Mutating a minibinder against a Phaeodactylibacter transposase family protein

The target is a transposase family protein from Phaeodactylibacter sp., possibly a single domain of it, and the binder is a helical miniprotein of 73 residues.

Target sequence: MRTEHFFAQLLQLEKPYSVSSVKYDQGPKGQIMSVAVEIEIEKDYRPPTEPGVKVSRHDVEKRAWRHLDLFQYPCYLHCAVPKFKYDDGHKQWYKTMEVPWARAQSGFTLLFEHLVMSLLEVHGCPAQVAQSIKEYPQRV

Starting binder: GPEETLEIIIESRAVIFEAFLELKKKGKFSLKEFKELAKKRLEDFLKEKYSDAYDFIMSMFENTFRTRYYPLN

Predicted structure:
């Protein structure tokens, strides 16, 4: 669908990532309340490994990130992020895939953070920035 | 319908975001500079591709800067 294509371009997504759907929540009168973007990772994707190290998909963690608003509509990215199991024949270890649109352990996309930083330069006050983006100041 | 409206909204947001990126390459900029550039680019885009949506999108654009980027305006 064209909407998914445009969102993938906005996020500069490349393999193994793609936008599988762009949905919206409706209020009682059918109005758009928020936008949810689903990002999929190719099921057969495996990260590169050193020779002698086997990698398999162990688990997935469903995550969401606050992204840039579409005018007045909040926008969230959603992705089932895989955790990979590595095995070199002696030991096993696990790593959760890092996504290109957000820092590890962040609930915000990099683009959202860039906007917040730019607003802080203008306002100089977390409370005014939080009001501008409808977030609590502690999250800024 | 709502799907066509959402498409126009997303394309318009992309135009605004591209204006932001352009100014970010230049370094520090004001909200006034961002709004002026974004407005010009958005108006040109809508007049070319979605003239029927011009009033709707521009109203949302102005309200966004009033309430989210420039709340004391």
């Amino acid at each position: 669908m064209r909407t998914e294509h445009f969102f993938a371009q906005l996020l500069q997504l490349e393999k193994p990532y793609s936008v599988s759907s762009v949905k919206y929540d409706q209020g009682p009168k059918g109005q758009i309340m928020s936008v949810a973007v689903e990002i999929e990772i190719e099921k057969d994707y495996r990260p590169p490994t050193e020779p002698g190290v086997k990698v398999s998909r162990h688990d997935v963690e469903k995550r969401a990130w606050r992204h840039l608003d579409l005018f007045q509509y909040p926008c969230y990215l959603h992705c089932a992020v895989p955790k990979f199991k590595y095995d070199d024949g002696h030991k096993q270890w696990y790593k959760t895939m890092e996504v290109p649109w957000a820092r590890a352990q962040s609930g915000f996309t990099l683009l959202f953070e860039h906007l917040v930083m730019s607003l802080l330069e203008v306002h100089g006050c977390p409370a005014q920035v939080a009001q501008s983006i409808k977030e609590y100041p502690q999250r800024v | 319908g709502p799907e066509e409206t959402l498409e126009i909204i997303i394309e318009s947001r992309a135009v605004i975001f591209e204006a932001f990126l352009e100014l970010k390459k230049k370094g520090k900029f004001s909200l006034k500079e961002f709004k002026e550039l974004a407005k010009k680019r958005l108006e040109d885009f809508l007049k070319e591709k979605y003239s029927d949506a011009y009033d709707f999108i521009m109203s949302m654009f102005e309200n966004t800067f009033r309430t989210r980027y420039y709340p004391l305006n």

The site on the target is largely hydrophobic. It takes in helical residues such as Phe6, Leu10 and Leu115, strand residues around Tyr24, and a loop running from Leu68 to Tyr73. The binder meets it mainly with its first and third helices.

Every structure and binding outcome here comes from computation, and none has been measured. Each variant is built from, and compared with, the working design, meaning the best one so far.

1. Pro71Ala replaces a proline in the binder's third helix that has no consistent contact with the target. The alanine form is predicted to perform worse than the working design. No reliable bound arrangement emerges. Alanine usually suits a helix better than proline does, and the contacts do not explain why it falls short here.

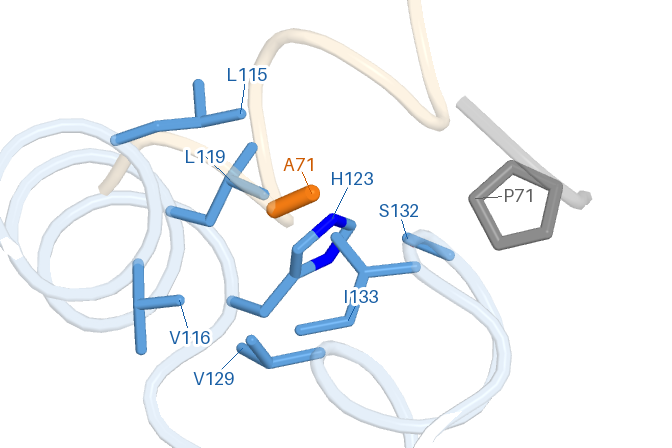
Pro71Ala overlaid on the earlier design's pose near target Leu115, Leu119 and His123, with the old side chain gray, the new one orange and target residues blue. Throughout, dashed lines are the polar contacts of just the one model drawn; the description keeps to bonds found in a majority of the models.

2. Lys28His alters a binder loop residue that makes no regular contact with the target. The binder ends up with weaker predicted binding and cannot be placed with confidence. The loss of positive charge or an effect on the loop might matter, but no contact points to either.

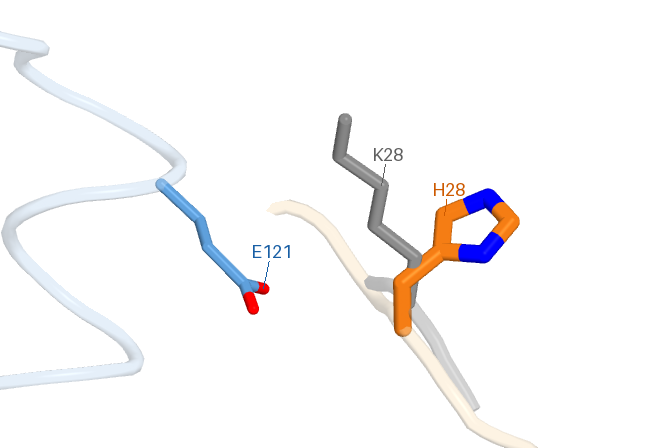
Lys28His overlaid on the earlier design's pose, with target Glu121.

3. Arg13Lys and Met60Glu come together. In the binder's first helix Arg13 rests on target Leu70, and in its third Met60 lies against target Phe71 and Gln72. The pair makes the binder inferior in predicted binding, with no dependable docking. A carboxylate may be a poor substitute for methionine beside an aromatic ring, though the two mutations cannot be separated.

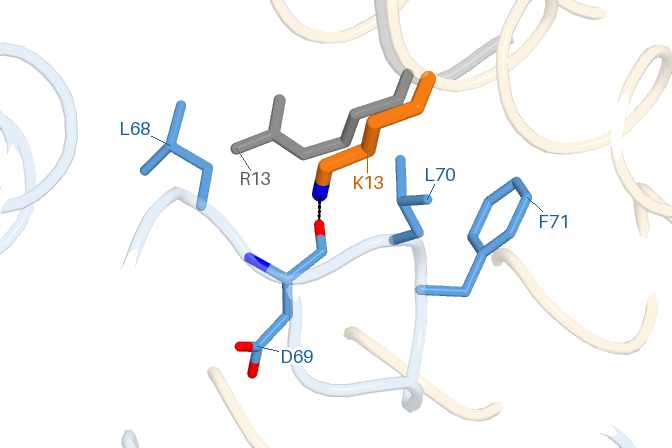
Arg13Lys with target Leu68, Asp69, Leu70 and Phe71.

4. Ile16Leu changes a first-helix residue touching target Phe71, and Tyr50Trp changes a binder loop residue that only grazes target Arg2. The variant's predicted affinity sinks below that of the working design. Its position on the target is uncertain. Both mutations keep the chemical class while altering shape, and either could be responsible.

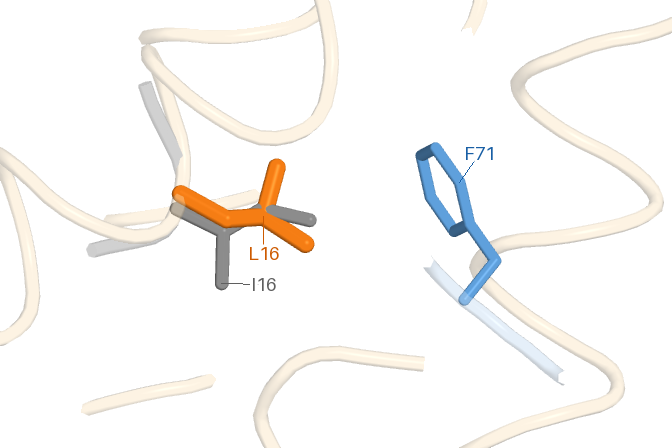
Ile16Leu beside target Phe71.

5. Lys49Trp removes a positive charge in the binder's second helix that sits near the likewise positive target Arg2. This form is predicted to perform on a par with the working design and is not kept. The tryptophan finds no lasting partner. Binder Ala14 and Phe17 gain contacts with target Phe6 and Gln9, respectively, while binder Glu7 loses its salt bridge to Arg2, so gains and losses may cancel.

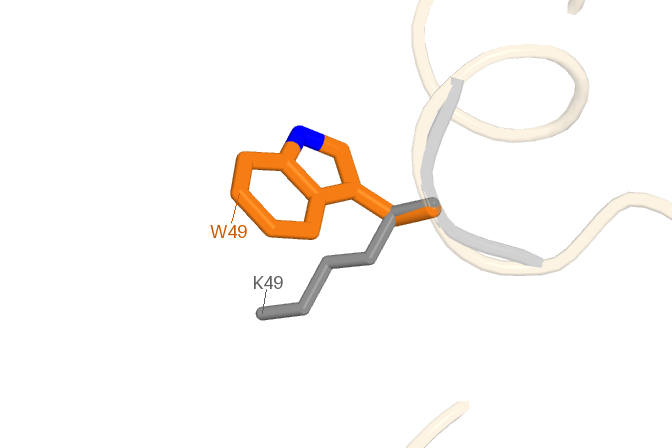
Lys49Trp with the old binder overlaid on the new pose and no target residue near enough to draw.

6. Ile10Glu replaces a first-helix side chain nestled against target Thr3 and Phe7, and Lys49Glu reverses the binder's charge near target Arg2. The binder is expected to bind worse, and no trustworthy complex is obtained. The cost of burying a charge at position 10 plausibly outweighs any new attraction to Arg2, although neither mutation is tested alone.

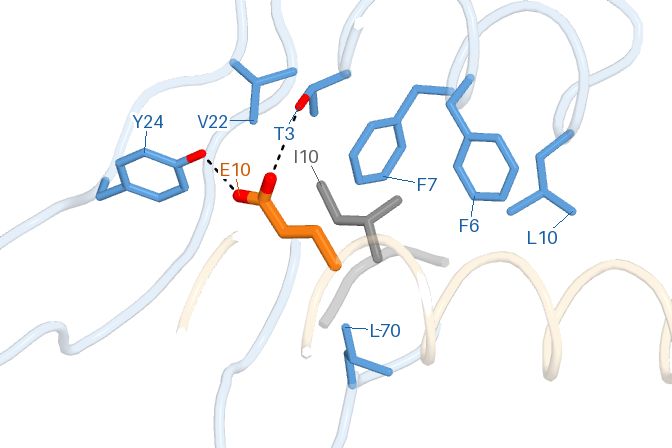
Ile10Glu among target Thr3, Phe6, Phe7, Leu10 and Leu70.

7. Phe20Lys swaps out a first-helix ring with no persistent target contact. The mutation leaves the binder inferior to the working design in modelled binding, without a well-defined placement. The ring may support the binder's own fold, but the interface contacts offer no explanation.

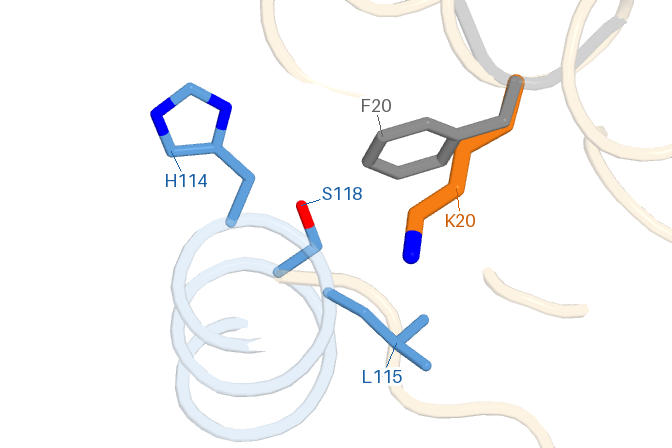
Phe20Lys overlaid on the earlier design's pose near target His114, Leu115 and Ser118.

8. Arg13Ala shortens the binder side chain that rests on target Leu70. The variant's predicted affinity rises above that of the working design, and the mutation is carried forward. The alanine touches both Leu70 and Phe71 of the target. Binder Lys24 and Pro71 now reach target His114 and His123, while binder Glu11 loses its salt bridge to target Arg2. Removing a long, charged side chain probably lets the helix settle more comfortably against the hydrophobic loop.

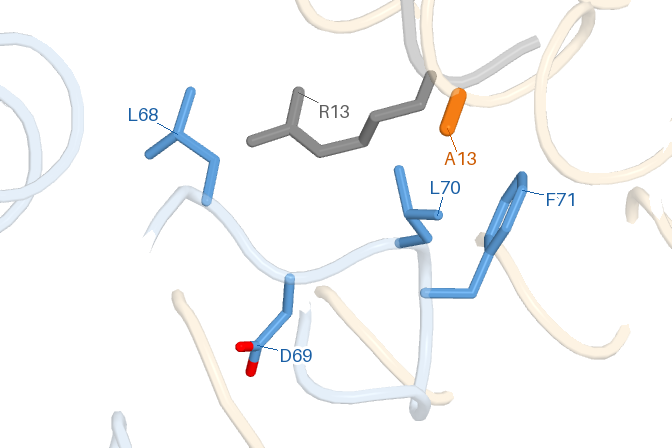
Arg13Ala with target Leu68, Asp69, Leu70 and Phe71.

9. Met60Arg and Pro71Ala both alter the binder's third helix, where Met60 touches target Phe71 and Pro71 now touches target His123 and Ser132. This form is predicted to perform far better and becomes the working design, retaining Arg13Ala. The binder repositions: Arg60 lies along target Phe71 and Gln72, and Ala71 tucks against target Leu68 and Leu115. Binder Ala13 leaves the target loop, while Pro2 gains target Ile32 and Glu3 hydrogen-bonds to target Tyr24. Arginine can lie flat on a ring, and alanine fits a tight hydrophobic space, but neither can be credited alone. Pro71Ala was unfavorable in variant 1, so its effect seems to depend on the surrounding sequence.

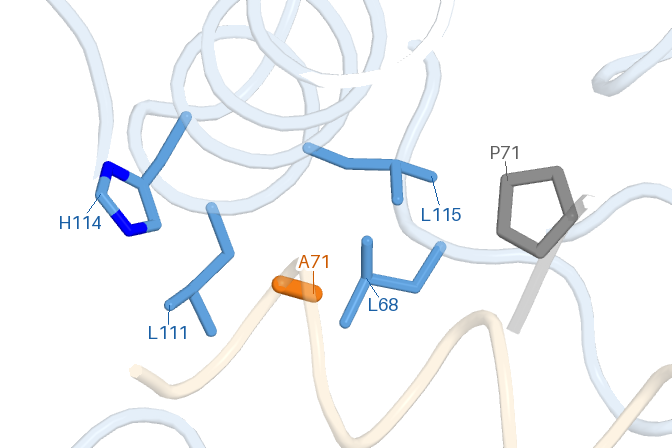
Pro71Ala with the old binder overlaid on the new pose, beside target Leu68, Leu111, His114 and Leu115.

10. Arg60Glu and Tyr70His change two third-helix residues. Binder Arg60 touches target Phe71 and Gln72, while binder Tyr70 covers target Ser118, Leu119 and Val122 and hydrogen-bonds to Ser118 through its backbone. The binder ends up with far weaker predicted binding. It moves on the target, Glu60 keeps only Phe71, and His70 holds no regular contact. Losing the tyrosine's broad surface is a likely cost, though the charge reversal may contribute.

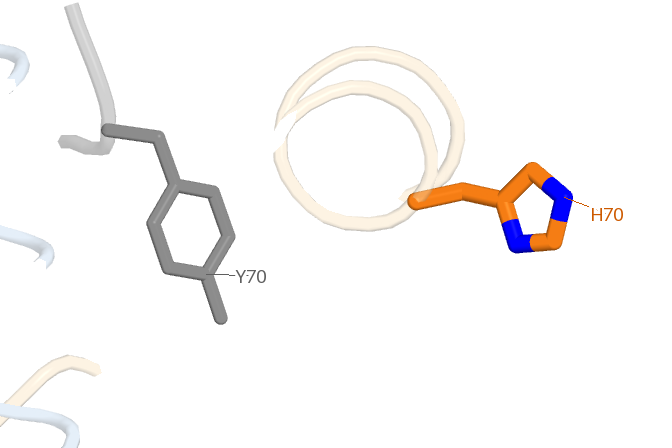
Tyr70His with the old binder overlaid on the new pose and no target residue within drawing range.

11. Pro2Ser and Ala14Val sit in the binder's first helix, where Pro2 touches target Tyr24 and Ile32, and Ala14 touches target Phe6. Together they leave predicted binding on par with the working design, which stays unchanged. Serine keeps both partners, and valine adds target Leu10. Binder Ala13 and Phe17 lose Phe6, and the Glu3 hydrogen bond disappears, so the extra bulk may simply redistribute contacts.

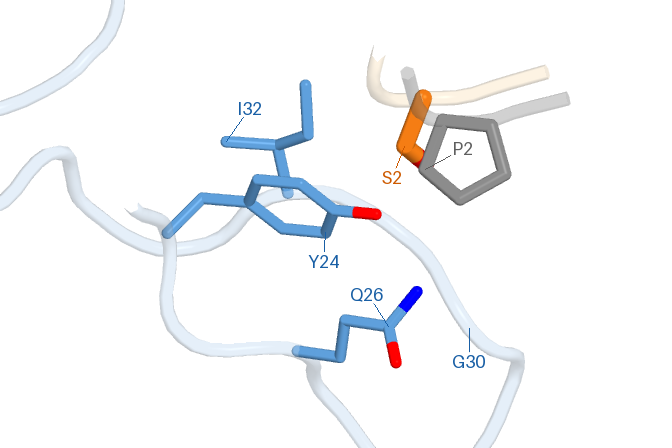
Pro2Ser with target Tyr24, Gln26, Gly30 and Ile32.

12. Glu7Arg reverses a binder charge that now has no stable partner, and Ala71Phe enlarges the binder residue beside target Leu68 and Leu115. The variant's predicted affinity falls far below that of the working design. No convincing bound arrangement remains. A ring may not fit where a methyl group did, and the arginine could also be repelled by target Arg2.

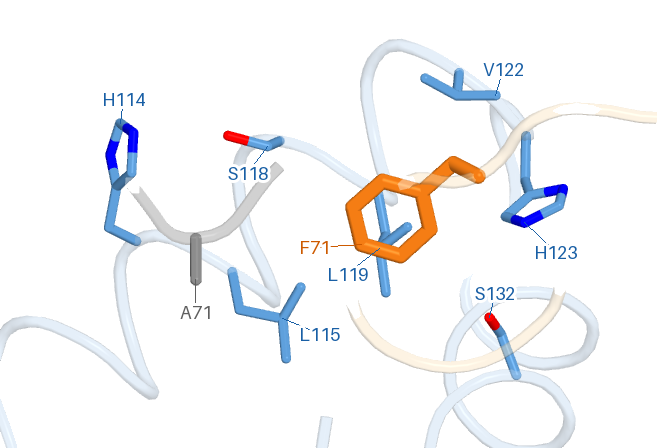
Ala71Phe overlaid on the earlier design's pose near target His114, Leu115, Ser118 and Leu119.

13. Glu3Val replaces the binder glutamate that leans on target Tyr24 and hydrogen-bonds to it. The valine form is predicted to perform far worse. Valine has no sustained contact, and the binder slides, pulling Pro2 and Thr5 off target Ile32 and Leu6 off target Val35. Variant 11 lost the hydrogen bond at no evident cost, so glutamate's reach or its better fit to a helix may matter more than that bond alone.

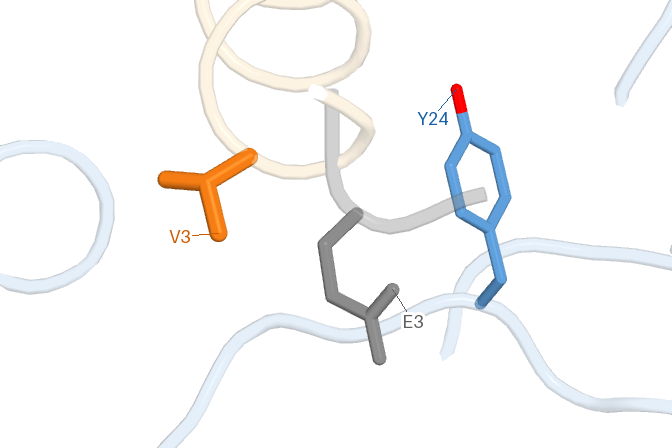
Glu3Val beside target Tyr24.

14. Leu6Ile moves the branch point of a first-helix side chain that touches target Val35. The binder is expected to bind far worse. Isoleucine reaches target Tyr24 and Ile32 as well as Val35, but the binder is displaced, with Ile9 losing target Leu70 and Ile10 losing target Phe6. Branching next to the backbone presumably disturbs how the helix sits, which the added contacts do not repay.

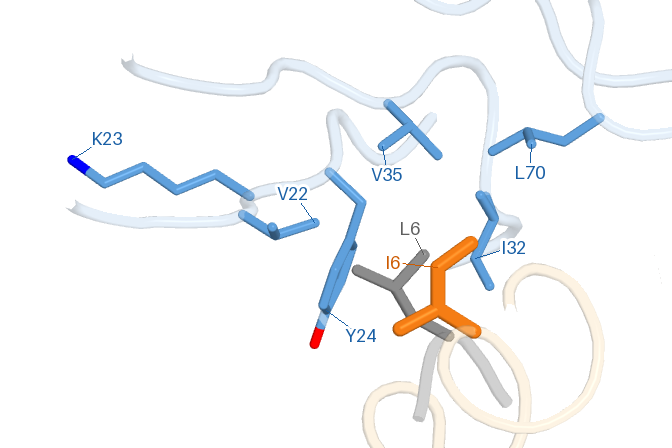
Leu6Ile with target Val22, Tyr24, Ile32, Val35 and Leu70.

15. Thr64Arg changes a third-helix residue that lies against target Phe71. The mutation makes the binder far inferior in predicted binding, and its location on the target becomes unclear. One possibility is that another bulky positive group is hard to accommodate between binder Arg60 and Arg68.

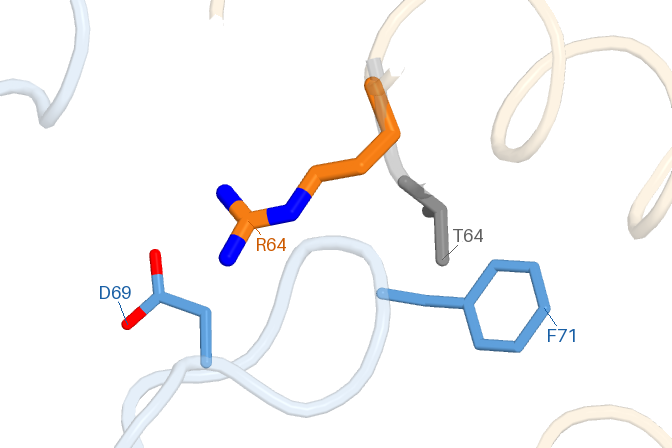
Thr64Arg overlaid on the earlier design's pose, with target Asp69 and Phe71.

16. Glu7Ala trims a binder residue without a regular partner, and Ala14Glu changes one touching target Phe6. The variant's computed affinity drops far below that of the working design. Ala7 stays unengaged and Glu14 still meets Phe6, but the binder shifts, with Leu6 losing target Val35 and Ile9 losing target Leu70. Since valine was tolerated at position 14 in variant 11, charge is a plausible cause, though Glu7Ala cannot be excluded.

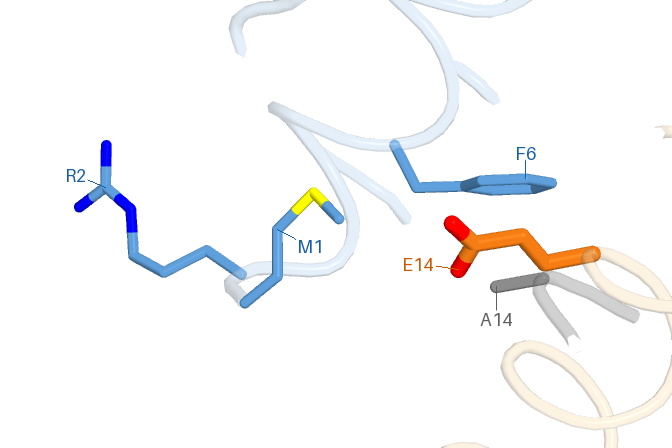
Ala14Glu with target Met1, Arg2 and Phe6.

17. Phe17Tyr adds a hydroxyl to the first-helix ring that covers target Phe6, Gln9 and Leu10. The tyrosine form is predicted to perform about as well as the working design and is not adopted. All three contacts persist, suggesting that the ring does the work and the hydroxyl adds little.

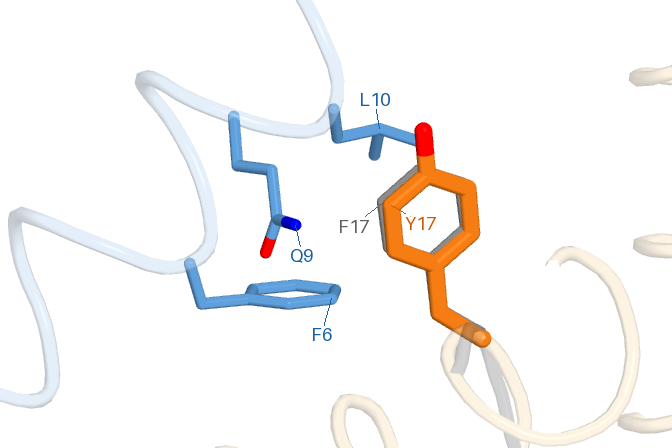
Phe17Tyr with target Phe6, Gln9 and Leu10.

18. Phe17Lys replaces that same binder ring over target Phe6, Gln9 and Leu10 with a flexible, charged chain. The binder ends up with far weaker predicted binding. Lysine touches Leu10 and hydrogen-bonds to its backbone, but gives up Phe6 and Gln9. Binder Ala13 and Ala14 also lose Phe6, and binder Leu72 loses target Leu10. A new hydrogen bond apparently cannot replace the aromatic cover over this patch.

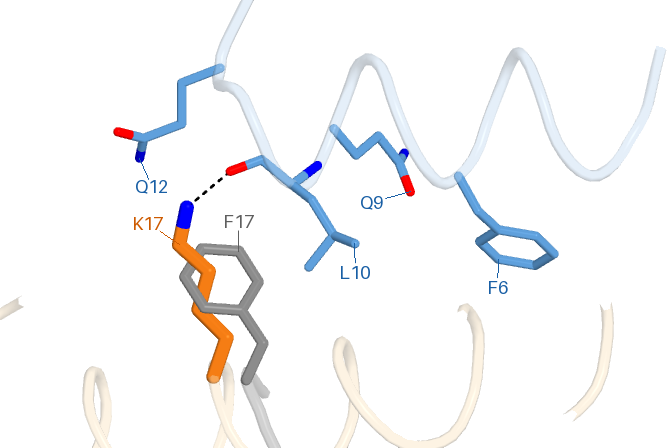
Phe17Lys with target Phe6, Gln9, Leu10 and Gln12.

19. Ala13Ser alters a binder residue touching target Phe6, and Thr64Gln alters one touching target Phe71. The pair leaves the binder on par with the working design in predicted binding and is not kept. Both contacts survive, Gln64 hydrogen-bonds to the backbone of target Asp69 and Phe71, and binder Arg60 bonds to target Gln72. These bonds may only repay the cost of shedding water from polar groups. Position 64 seems able to take a longer neutral side chain, unlike the arginine of variant 15.

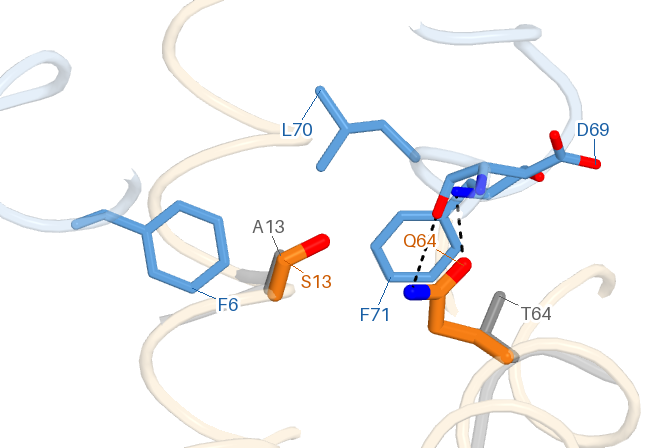
Ala13Ser and Thr64Gln with target Phe6, Asp69, Leu70 and Phe71.

The best design overall is variant 9, carrying Arg13Ala, Met60Arg and Pro71Ala. It is predicted to bind far better than the starting binder, and its interface is modelled with confidence.

Final binder: GPEETLEIIIESAAVIFEAFLELKKKGKFSLKEFKELAKKRLEDFLKEKYSDAYDFIMSRFENTFRTRYYALN

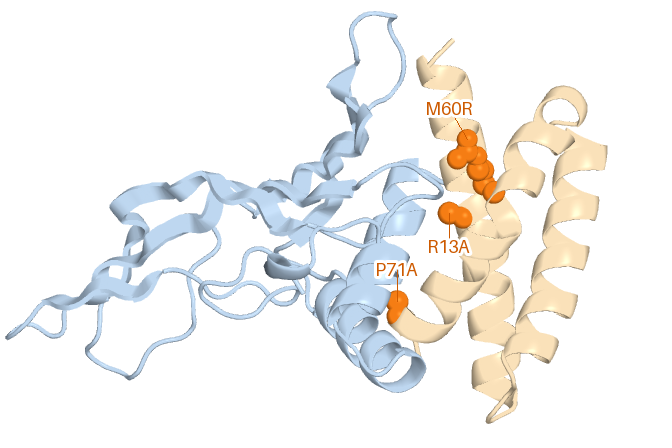
The whole final complex, with the target pale blue, the binder pale orange and side chains that differ from the start as orange spheres.

The predictions favor a binder that covers this target's hydrophobic surface with closely fitted side chains. In the binder's first helix, that means glutamate at 3 against target Tyr24, leucine at 6 against target Val35, and isoleucines at 9 and 10 against target Leu70 and the neighboring aromatic rings. Around target Phe6, the models favor small, uncharged residues at binder positions 13 and 14 and an aromatic ring at 17.

In the binder's third helix, the favored combination is arginine at 60 and a neutral threonine or glutamine at 64 around target Phe71, tyrosine at 70 over target Leu119 and Val122, and alanine at 71 beside target Leu68 and Leu115. Much of this rests on paired mutations, so individual contributions remain uncertain.

The predictions argue against valine at binder position 3, isoleucine at 6, lysine at 17 or 20, and arginine at 64. Less directly, they disfavor glutamate at 10, 14 or 60 and a bulky ring at 71. Salt bridges to target Arg2 appear dispensable, and extra contacts or hydrogen bonds are no gain in themselves when they come at the expense of the hydrophobic fit.